# Shaping a minibinder for ribosomal protein bS20

The target is bS20, a small ribosomal subunit protein from the PVC group of bacteria.

Target sequence: MPNLKSAKKRVRQNEVRREGNLQVRTRVKSARRAMMEALTAGDTEQGAVALKVYHSVLDKAAKKGVLKKNTAIRRKTNATNQLRKLA

The site is mostly helical. Target residues M35, M36, L39, L83 and L86 offer nonpolar surface, while R32, R33, R74 and R75 supply positive charge.

Starting 94-residue binder: SEEIEELAEQFAELVEDEDGREMVRRLIRRMGEIFPDVGAAEMEEKLRRVAAMSPATFSVFAGILYEDMDPEEAGGYSAAEYHRALQEAVRRRQ

Predicted starting complex, target first:
């Protein structure tokens, strides 16, 4: 029979993991928002800066398992290709 | 939010074509997801700026928003169709 210490440890570990995953998801959303704000303002230089941040955040999300590796690759490729169209 | 949903319906009602109305709803709802802290007044300002984009810039914006116009994400509509529908709504709201 599992004891109460083991069950409490698992609950605490799940809470830390959930909070860390939420932070990563928030960083992905924030980086994407920054690209959208730059485009809405007509600021292509800021858009390019935001793209580099977006790539980094997607790589970190894939490393932490928050985002599937293939999804991260597809989103990086799409954002890069789209922003190159403005060059 | 209820404020963004109301804005989406107000803009959509200005578009004559049913597909255009759906595109306007989808776009405003998706922008509300990207900007969840933005109220109706600020969202309307963003929508006017988005409508005023060149076709090339809007195509980039929509492609990022809808993952290269993935049919499941974009509902099977093109970036140009979204742009025209939003421009119709913005024009008639003025």
């Amino acid at each position: 029979m599992p004891n109460l210490k083991s069950a409490k440890k698992r609950v605490r570990q799940n809470e830390v993991r959930r909070e860390g995953n939420l932070q990563v998801r928030t960083r992905v959303k924030s980086a994407r928002r920054a690209m959208m704000e730059a485009l809405t303002a007509g600021d292509t230089e800021q858009g390019a800066v935001a793209l580099k941040v977006y790539h980094s955040v997607l790589d970190k999300a894939a490393k932490k398992g928050v985002l599937k590796k293939n999804t991260a690759i597809r989103r990086k490729t799409n954002a890069t290709n789209q922003l190159r169209k403005l060059a | 939010s209820e404020e963004i949903e109301e804005l989406a319906e107000q803009f959509a009602e200005l578009v004559e074509d049913e597909d255009g109305r759906e595109m306007v709803r989808r776009l405003i709802r998706r922008m509300g997801e990207i900007f969840p802290d933005v109220g109706a007044a600020e969202m309307e300002e963003k929508l006017r700026r988005v409508a005023a984009m060149s076709p090339a810039t809007f195509s980039v914006f929509a492609g990022i928003l809808y993952e290269d116009m993935d049919p499941e994400e974009a509902g099977g509509y093109s970036a140009a169709e979204y742009h025209r529908a939003l421009q119709e709504a913005v024009r008639r709201r003025q």

All structures and effects here are computed, not measured, with outcomes reflecting how a model rates each predicted interface. Replacements are made in the binder, and each design is compared with the best so far, called the template.

## Design 1: I34→E, E67→W

Binder I34, in helix 2, rests against target R33 and M36, while loop residue E67 forms salt bridges with target R32 and R75. The design ranks far worse. E34 pairs with target R32, but W67 finds no steady partner. Lost nonpolar packing and lost charge pairing could both contribute.

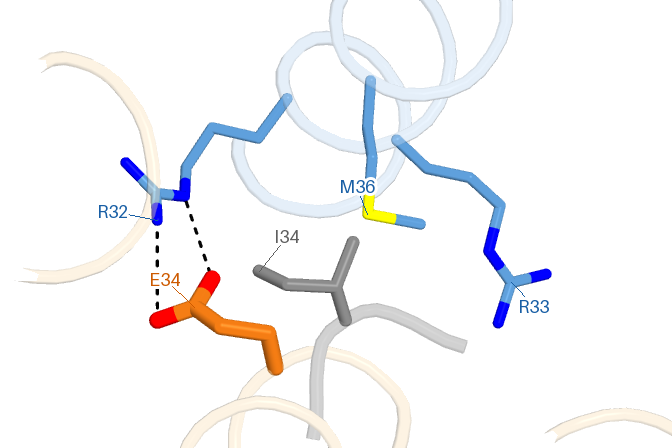
I34→E beside target R32, R33 and M36, with the old side chain gray, the new orange and target residues blue. Only one of the repeated predictions is pictured each time, with dashes for its possible hydrogen bonds; the discussion ignores those that don't recur across predictions.

## Design 2: D19→E, E67→D, P71→E

Of these binder residues, only E67 steadily contacts the target, at R32 and R75. Binding is much less likely, by the model. D67 reaches target R32 and Y54 but loses R75, suggesting that aspartate is too short. The other replacements make no contacts but could act indirectly.

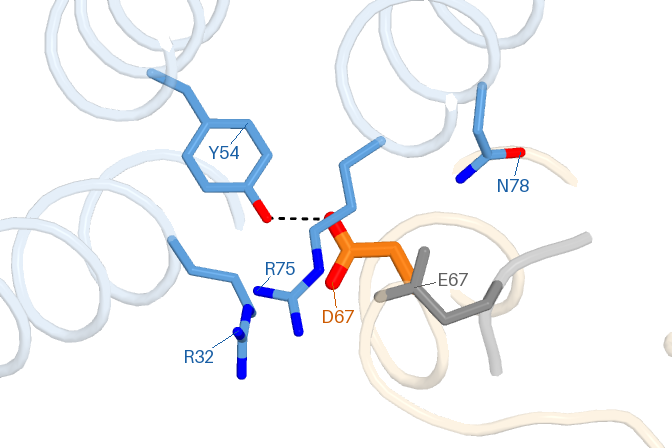
E67→D with target R32, Y54, R75 and N78.

## Design 3: I64→H, L65→F

Both helix 4 residues touch target M36, and I64 also meets target Q82 and L83. The pair is predicted to be very harmful. The model cannot place this binder reliably; polar histidine or bulkier phenylalanine may fit the patch poorly.

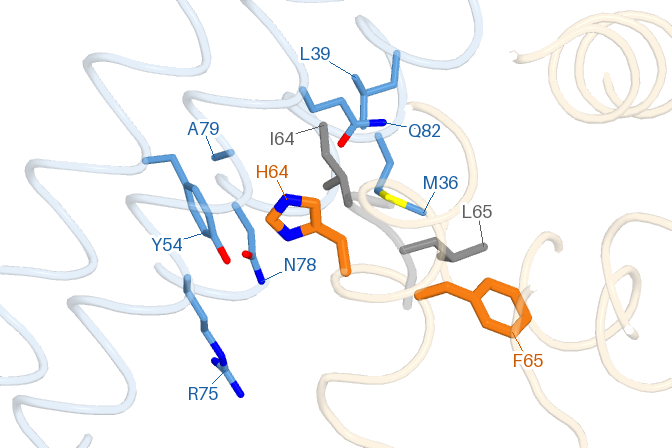
I64→H and L65→F near target M36, L39 and Q82.

## Design 4: T57→M, V60→A

In helix 4, T57 only grazes target L86, while V60 contacts target L39, Q82, L83, K85 and L86. This design ranks better and becomes the template. M57 lies against target L39 and L86, and A60 retains target Q82 and L86. Flexible methionine plausibly covers the leucines while alanine lets the helix settle.

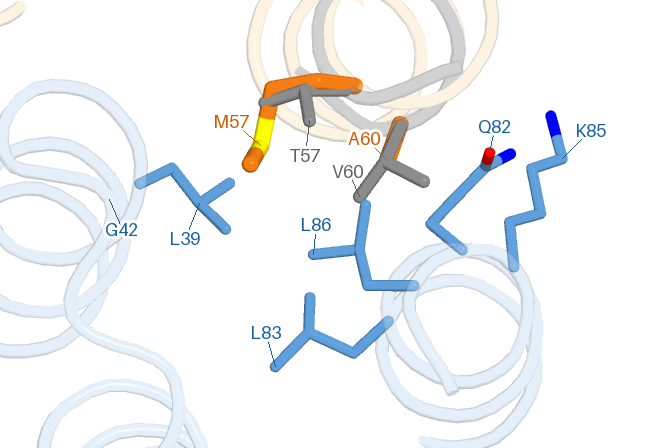
T57→M and V60→A with target L39, Q82 and L86.

## Design 5: A60→V, E67→D, P71→E

Binder A60 touches target Q82 and L86, E67 now engages target R32, Y54, R75 and N78, and P71 has no partner. A much weaker binder is expected. D67 loses the hydrogen bond to target N78, and binder I64 leaves target A79 and Q82. The shorter acid or larger valine may shift helix 4.

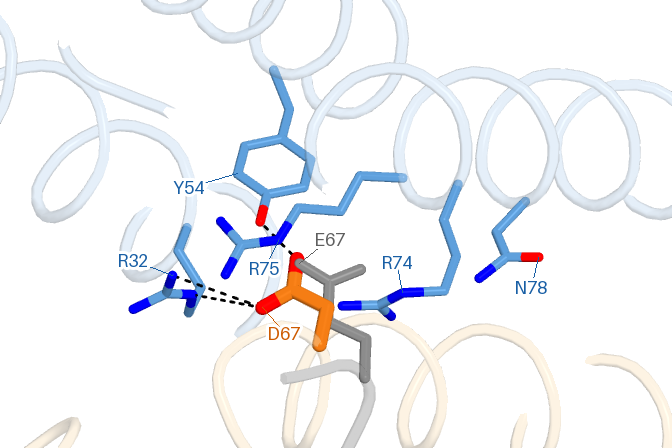
E67→D among target R32, Y54, R75 and N78.

## Design 6: R49→W, E67→R

R49, in binder helix 3, leans on target T40, and E67 pairs with target R32. The design ranks far worse, with no dependable binding geometry. Repulsion between R67 and the target's arginines is a likely cause, though tryptophan may contribute.

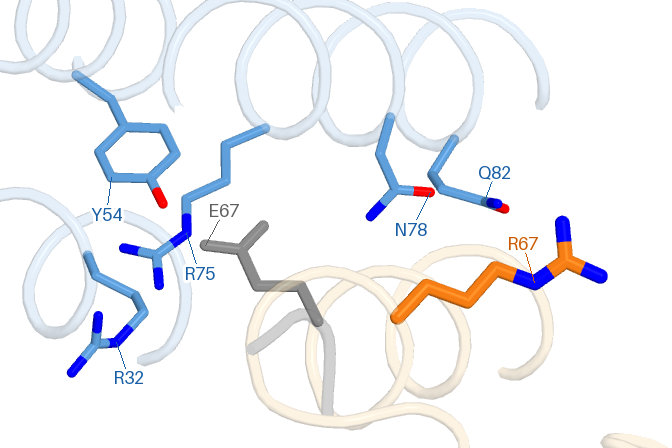
E67→R near target R32, Y54 and R75.

## Design 7: R49→W, G63→S

Binder R49 meets target T40, while the backbone of G63, in helix 4, hydrogen-bonds to target N78. By the model, this design is far less likely to bind. Its placement is uncertain, so crowding by either larger side chain is only a guess.

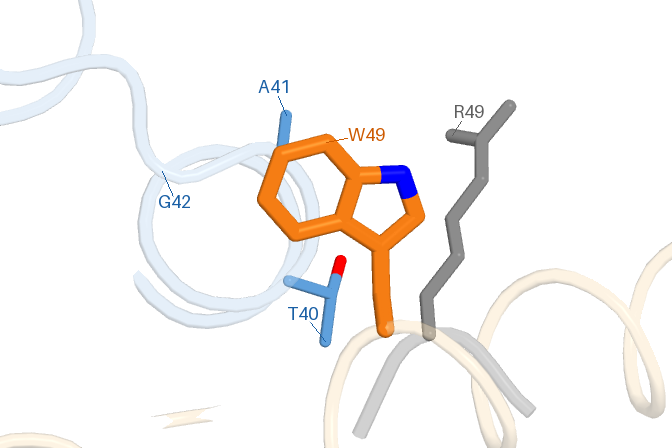
R49→W beside target T40, A41 and G42.

## Design 8: R30→Y, I64→F

R30, in binder helix 2, sits near the like charge of target R32, and I64 contacts target R32, M36, A79, Q82 and L83. The replacements are predicted to be strongly harmful. Y30 has no steady contact. F64 reaches target M35 and L39, but binder A60 loses target L86 and G63 loses target N78. The ring may wedge the helix away.

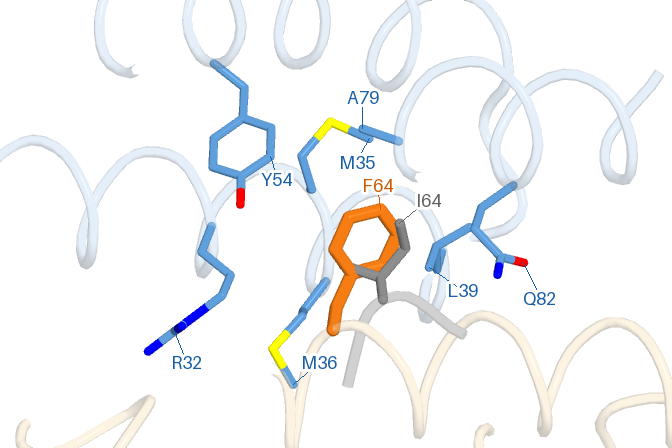
I64→F among target M35, M36, L39 and Q82.

## Design 9: E5→D, K46→L

E5, in helix 1, has no target partner; K46, in helix 3, pairs with target E37 and touches target T40. A stronger binder is expected, and both replacements enter the template. L46 keeps the T40 contact, which binder M53 and F61 join as R49 withdraws. Since D5 contacts nothing on the target, this nonpolar cluster is the likelier explanation.

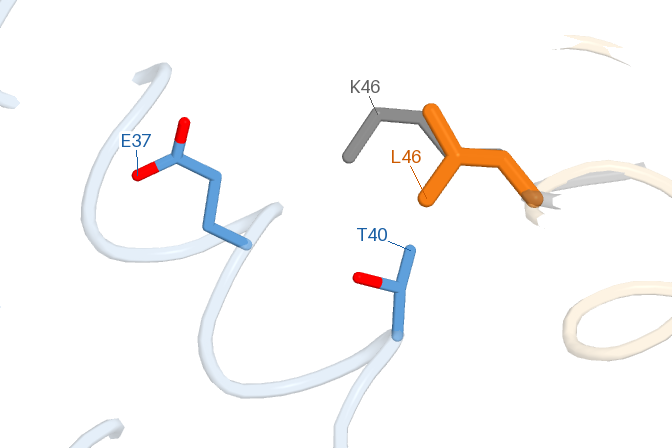
K46→L with target E37 and T40.

## Design 10: R30→Y, L46→S, I64→Y

Binder R30 neighbors target R32, L46 covers target T40, and I64 occupies the patch around target M36. The result ranks far worse, and the model finds no convincing arrangement. Serine may weaken the new cluster, while tyrosine may overfill position 64.

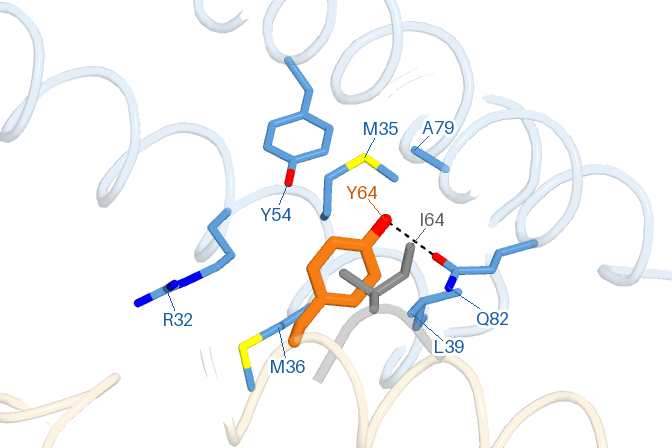
I64→Y among target M35, M36, L39 and Q82.

## Design 11: R30→D, I34→Y, D68→M

Binder R30 lies near target R32, which loop residue D68 now pairs with, and I34 touches target R33 and M36. The model rates binding as less likely. Y34 spreads over target K29, R32 and M36, D30 gains no partner, and M68 meets target N78. Losing the salt bridge may outweigh the ring's added packing.

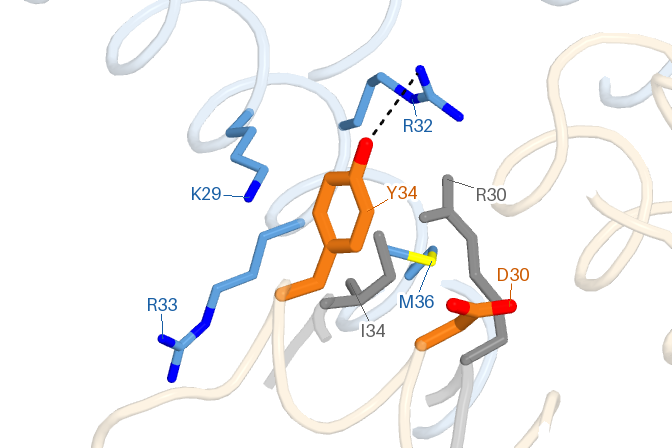
I34→Y and R30→D near target K29, R32, R33 and M36.

## Design 12: M57→T, E67→A

Binder M57 covers target L39 and L86, while E67 engages target R32, Y54, R75 and N78. This is expected to be a far weaker binder. T57 merely brushes the leucines and A67 hardly reaches target N78, so both side chains seem too short.

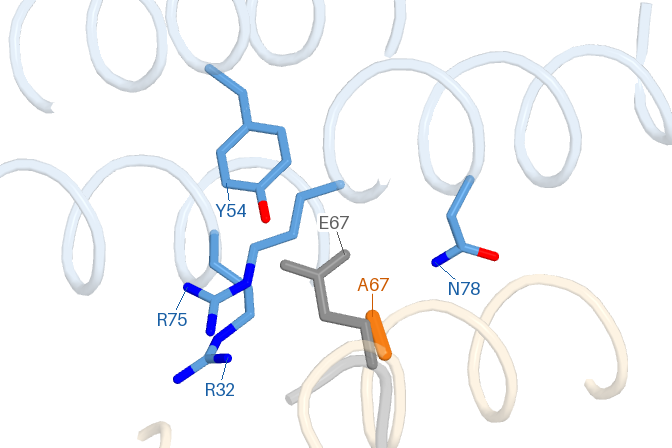
E67→A with target R32, Y54, R75 and N78.

## Design 13: F35→V, V38→S, A56→E

Loop residue F35 lies across target R33, M36 and E37; V38 and A56 skim target R33 and L86, respectively. The design ranks worse. V35 scarcely meets target R33, S38 has no steady contact, and E56 only grazes target K85. Loss of the broad aromatic surface probably matters.

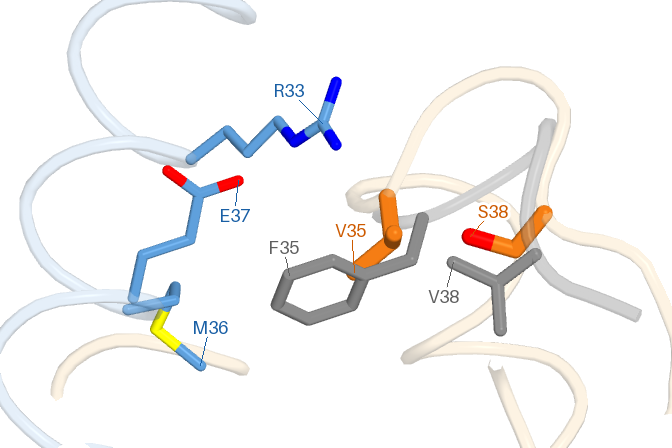
F35→V and V38→S near target R33, M36 and E37.

## Design 14: I34→W, F35→W, D68→E

Binder I34 and F35 share target R33 and M36, and D68 pairs with target R32. The combination is predicted to be helpful and becomes the template. W34 covers target K29, R32 and M36, W35 adds a hydrogen bond to target E37, and E68 bridges to target R74 and R75. Broad rings suit long target side chains, and glutamate reaches farther than aspartate, but their contributions cannot be separated.

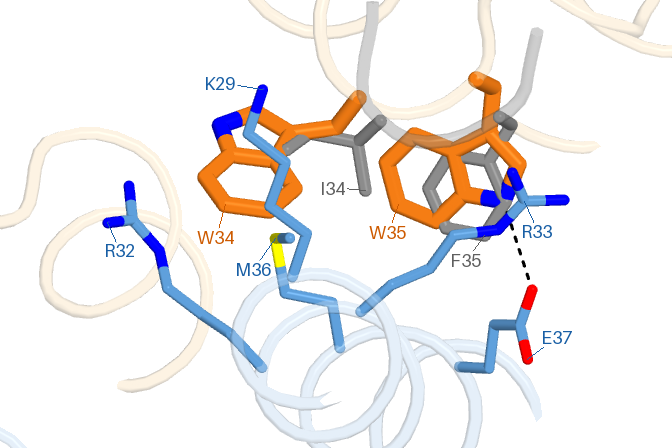
I34→W and F35→W with target K29, R32, R33, M36 and E37.

## Design 15: A56→G, E67→Y

A56, in helix 4, lightly touches target K85 and L86, while E67 now rests on target R75 and N78 without a salt bridge. Binding becomes much less likely, by the model. Y67 retains only target N78, and G56 grazes target L86. Negative charge may still matter here, or glycine may loosen the helix.

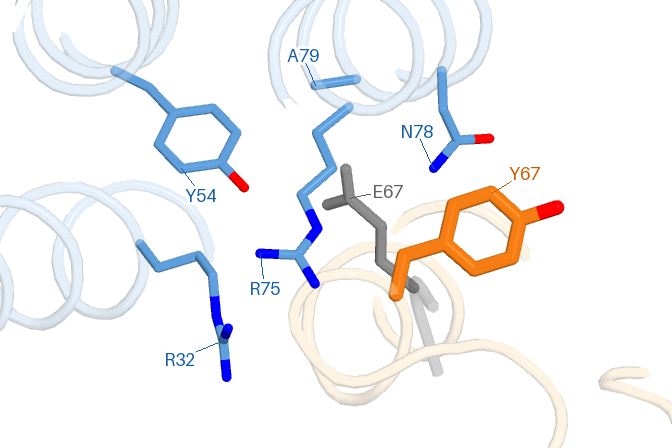
E67→Y near target R32, R75 and N78.

## Design 16: W35→F, L46→K, E68→D

Binder W35 hydrogen-bonds to target E37, L46 touches target T40, and E68 pairs with target R74 and R75. Restoring the starting residues is predicted to be very harmful. F35 packs without the hydrogen bond, K46 makes only glancing contact, and D68 trades its salt bridges for a hydrogen bond to target Q82. Each loss may contribute.

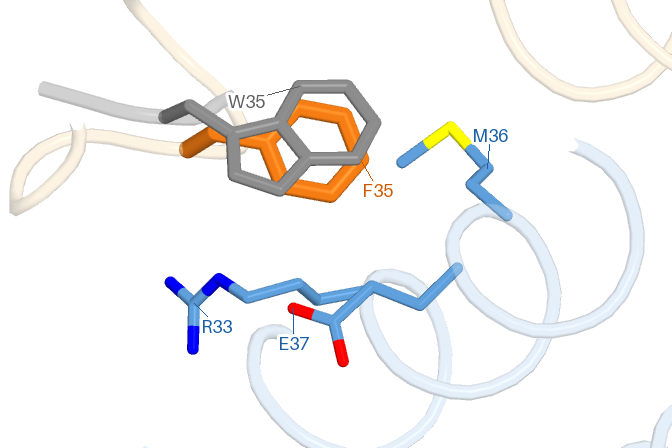
W35→F beside target R33, M36 and E37.

## The resulting binder: E5→D, I34→W, F35→W, K46→L, T57→M, V60→A, D68→E

Design 14, which also carries the replacements from designs 4 and 9, is the best overall. It ranks far better than the start, and its interface is predicted with confidence.

Final sequence: SEEIDELAEQFAELVEDEDGREMVRRLIRRMGEWWPDVGAAEMEELLRRVAAMSPAMFSAFAGILYEEMDPEEAGGYSAAEYHRALQEAVRRRQ

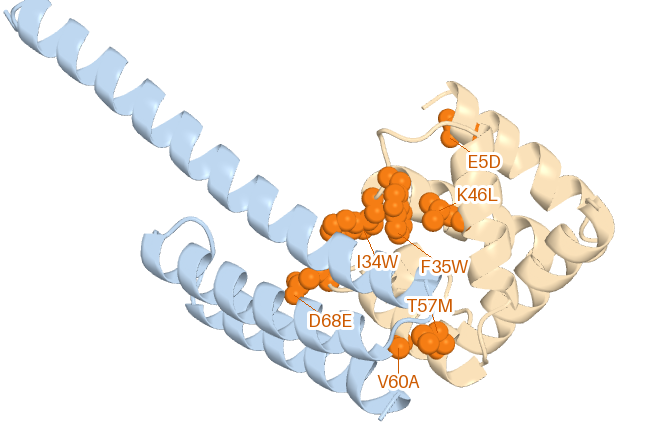
The final complex, with the target pale blue, the binder pale orange and side chains that differ from the start as orange spheres.

## What this target wants

The predictions favor a nonpolar center: binder M57, F61, I64 and L65 against the target's methionines and leucines, a small alanine at 60, and L46 and M53 over target T40. Beside it, they favor tryptophans at binder positions 34 and 35. Acidic residues complete the interface, with D37 facing target R33 and glutamates at 67 and 68 near target R75.

The predictions argue against rings at binder position 64, smaller side chains at 35 or 57, tryptophan at 49 and every tested substitute for E67, even aspartate. Because replacements always come in groups here, each preference for a single position remains an inference.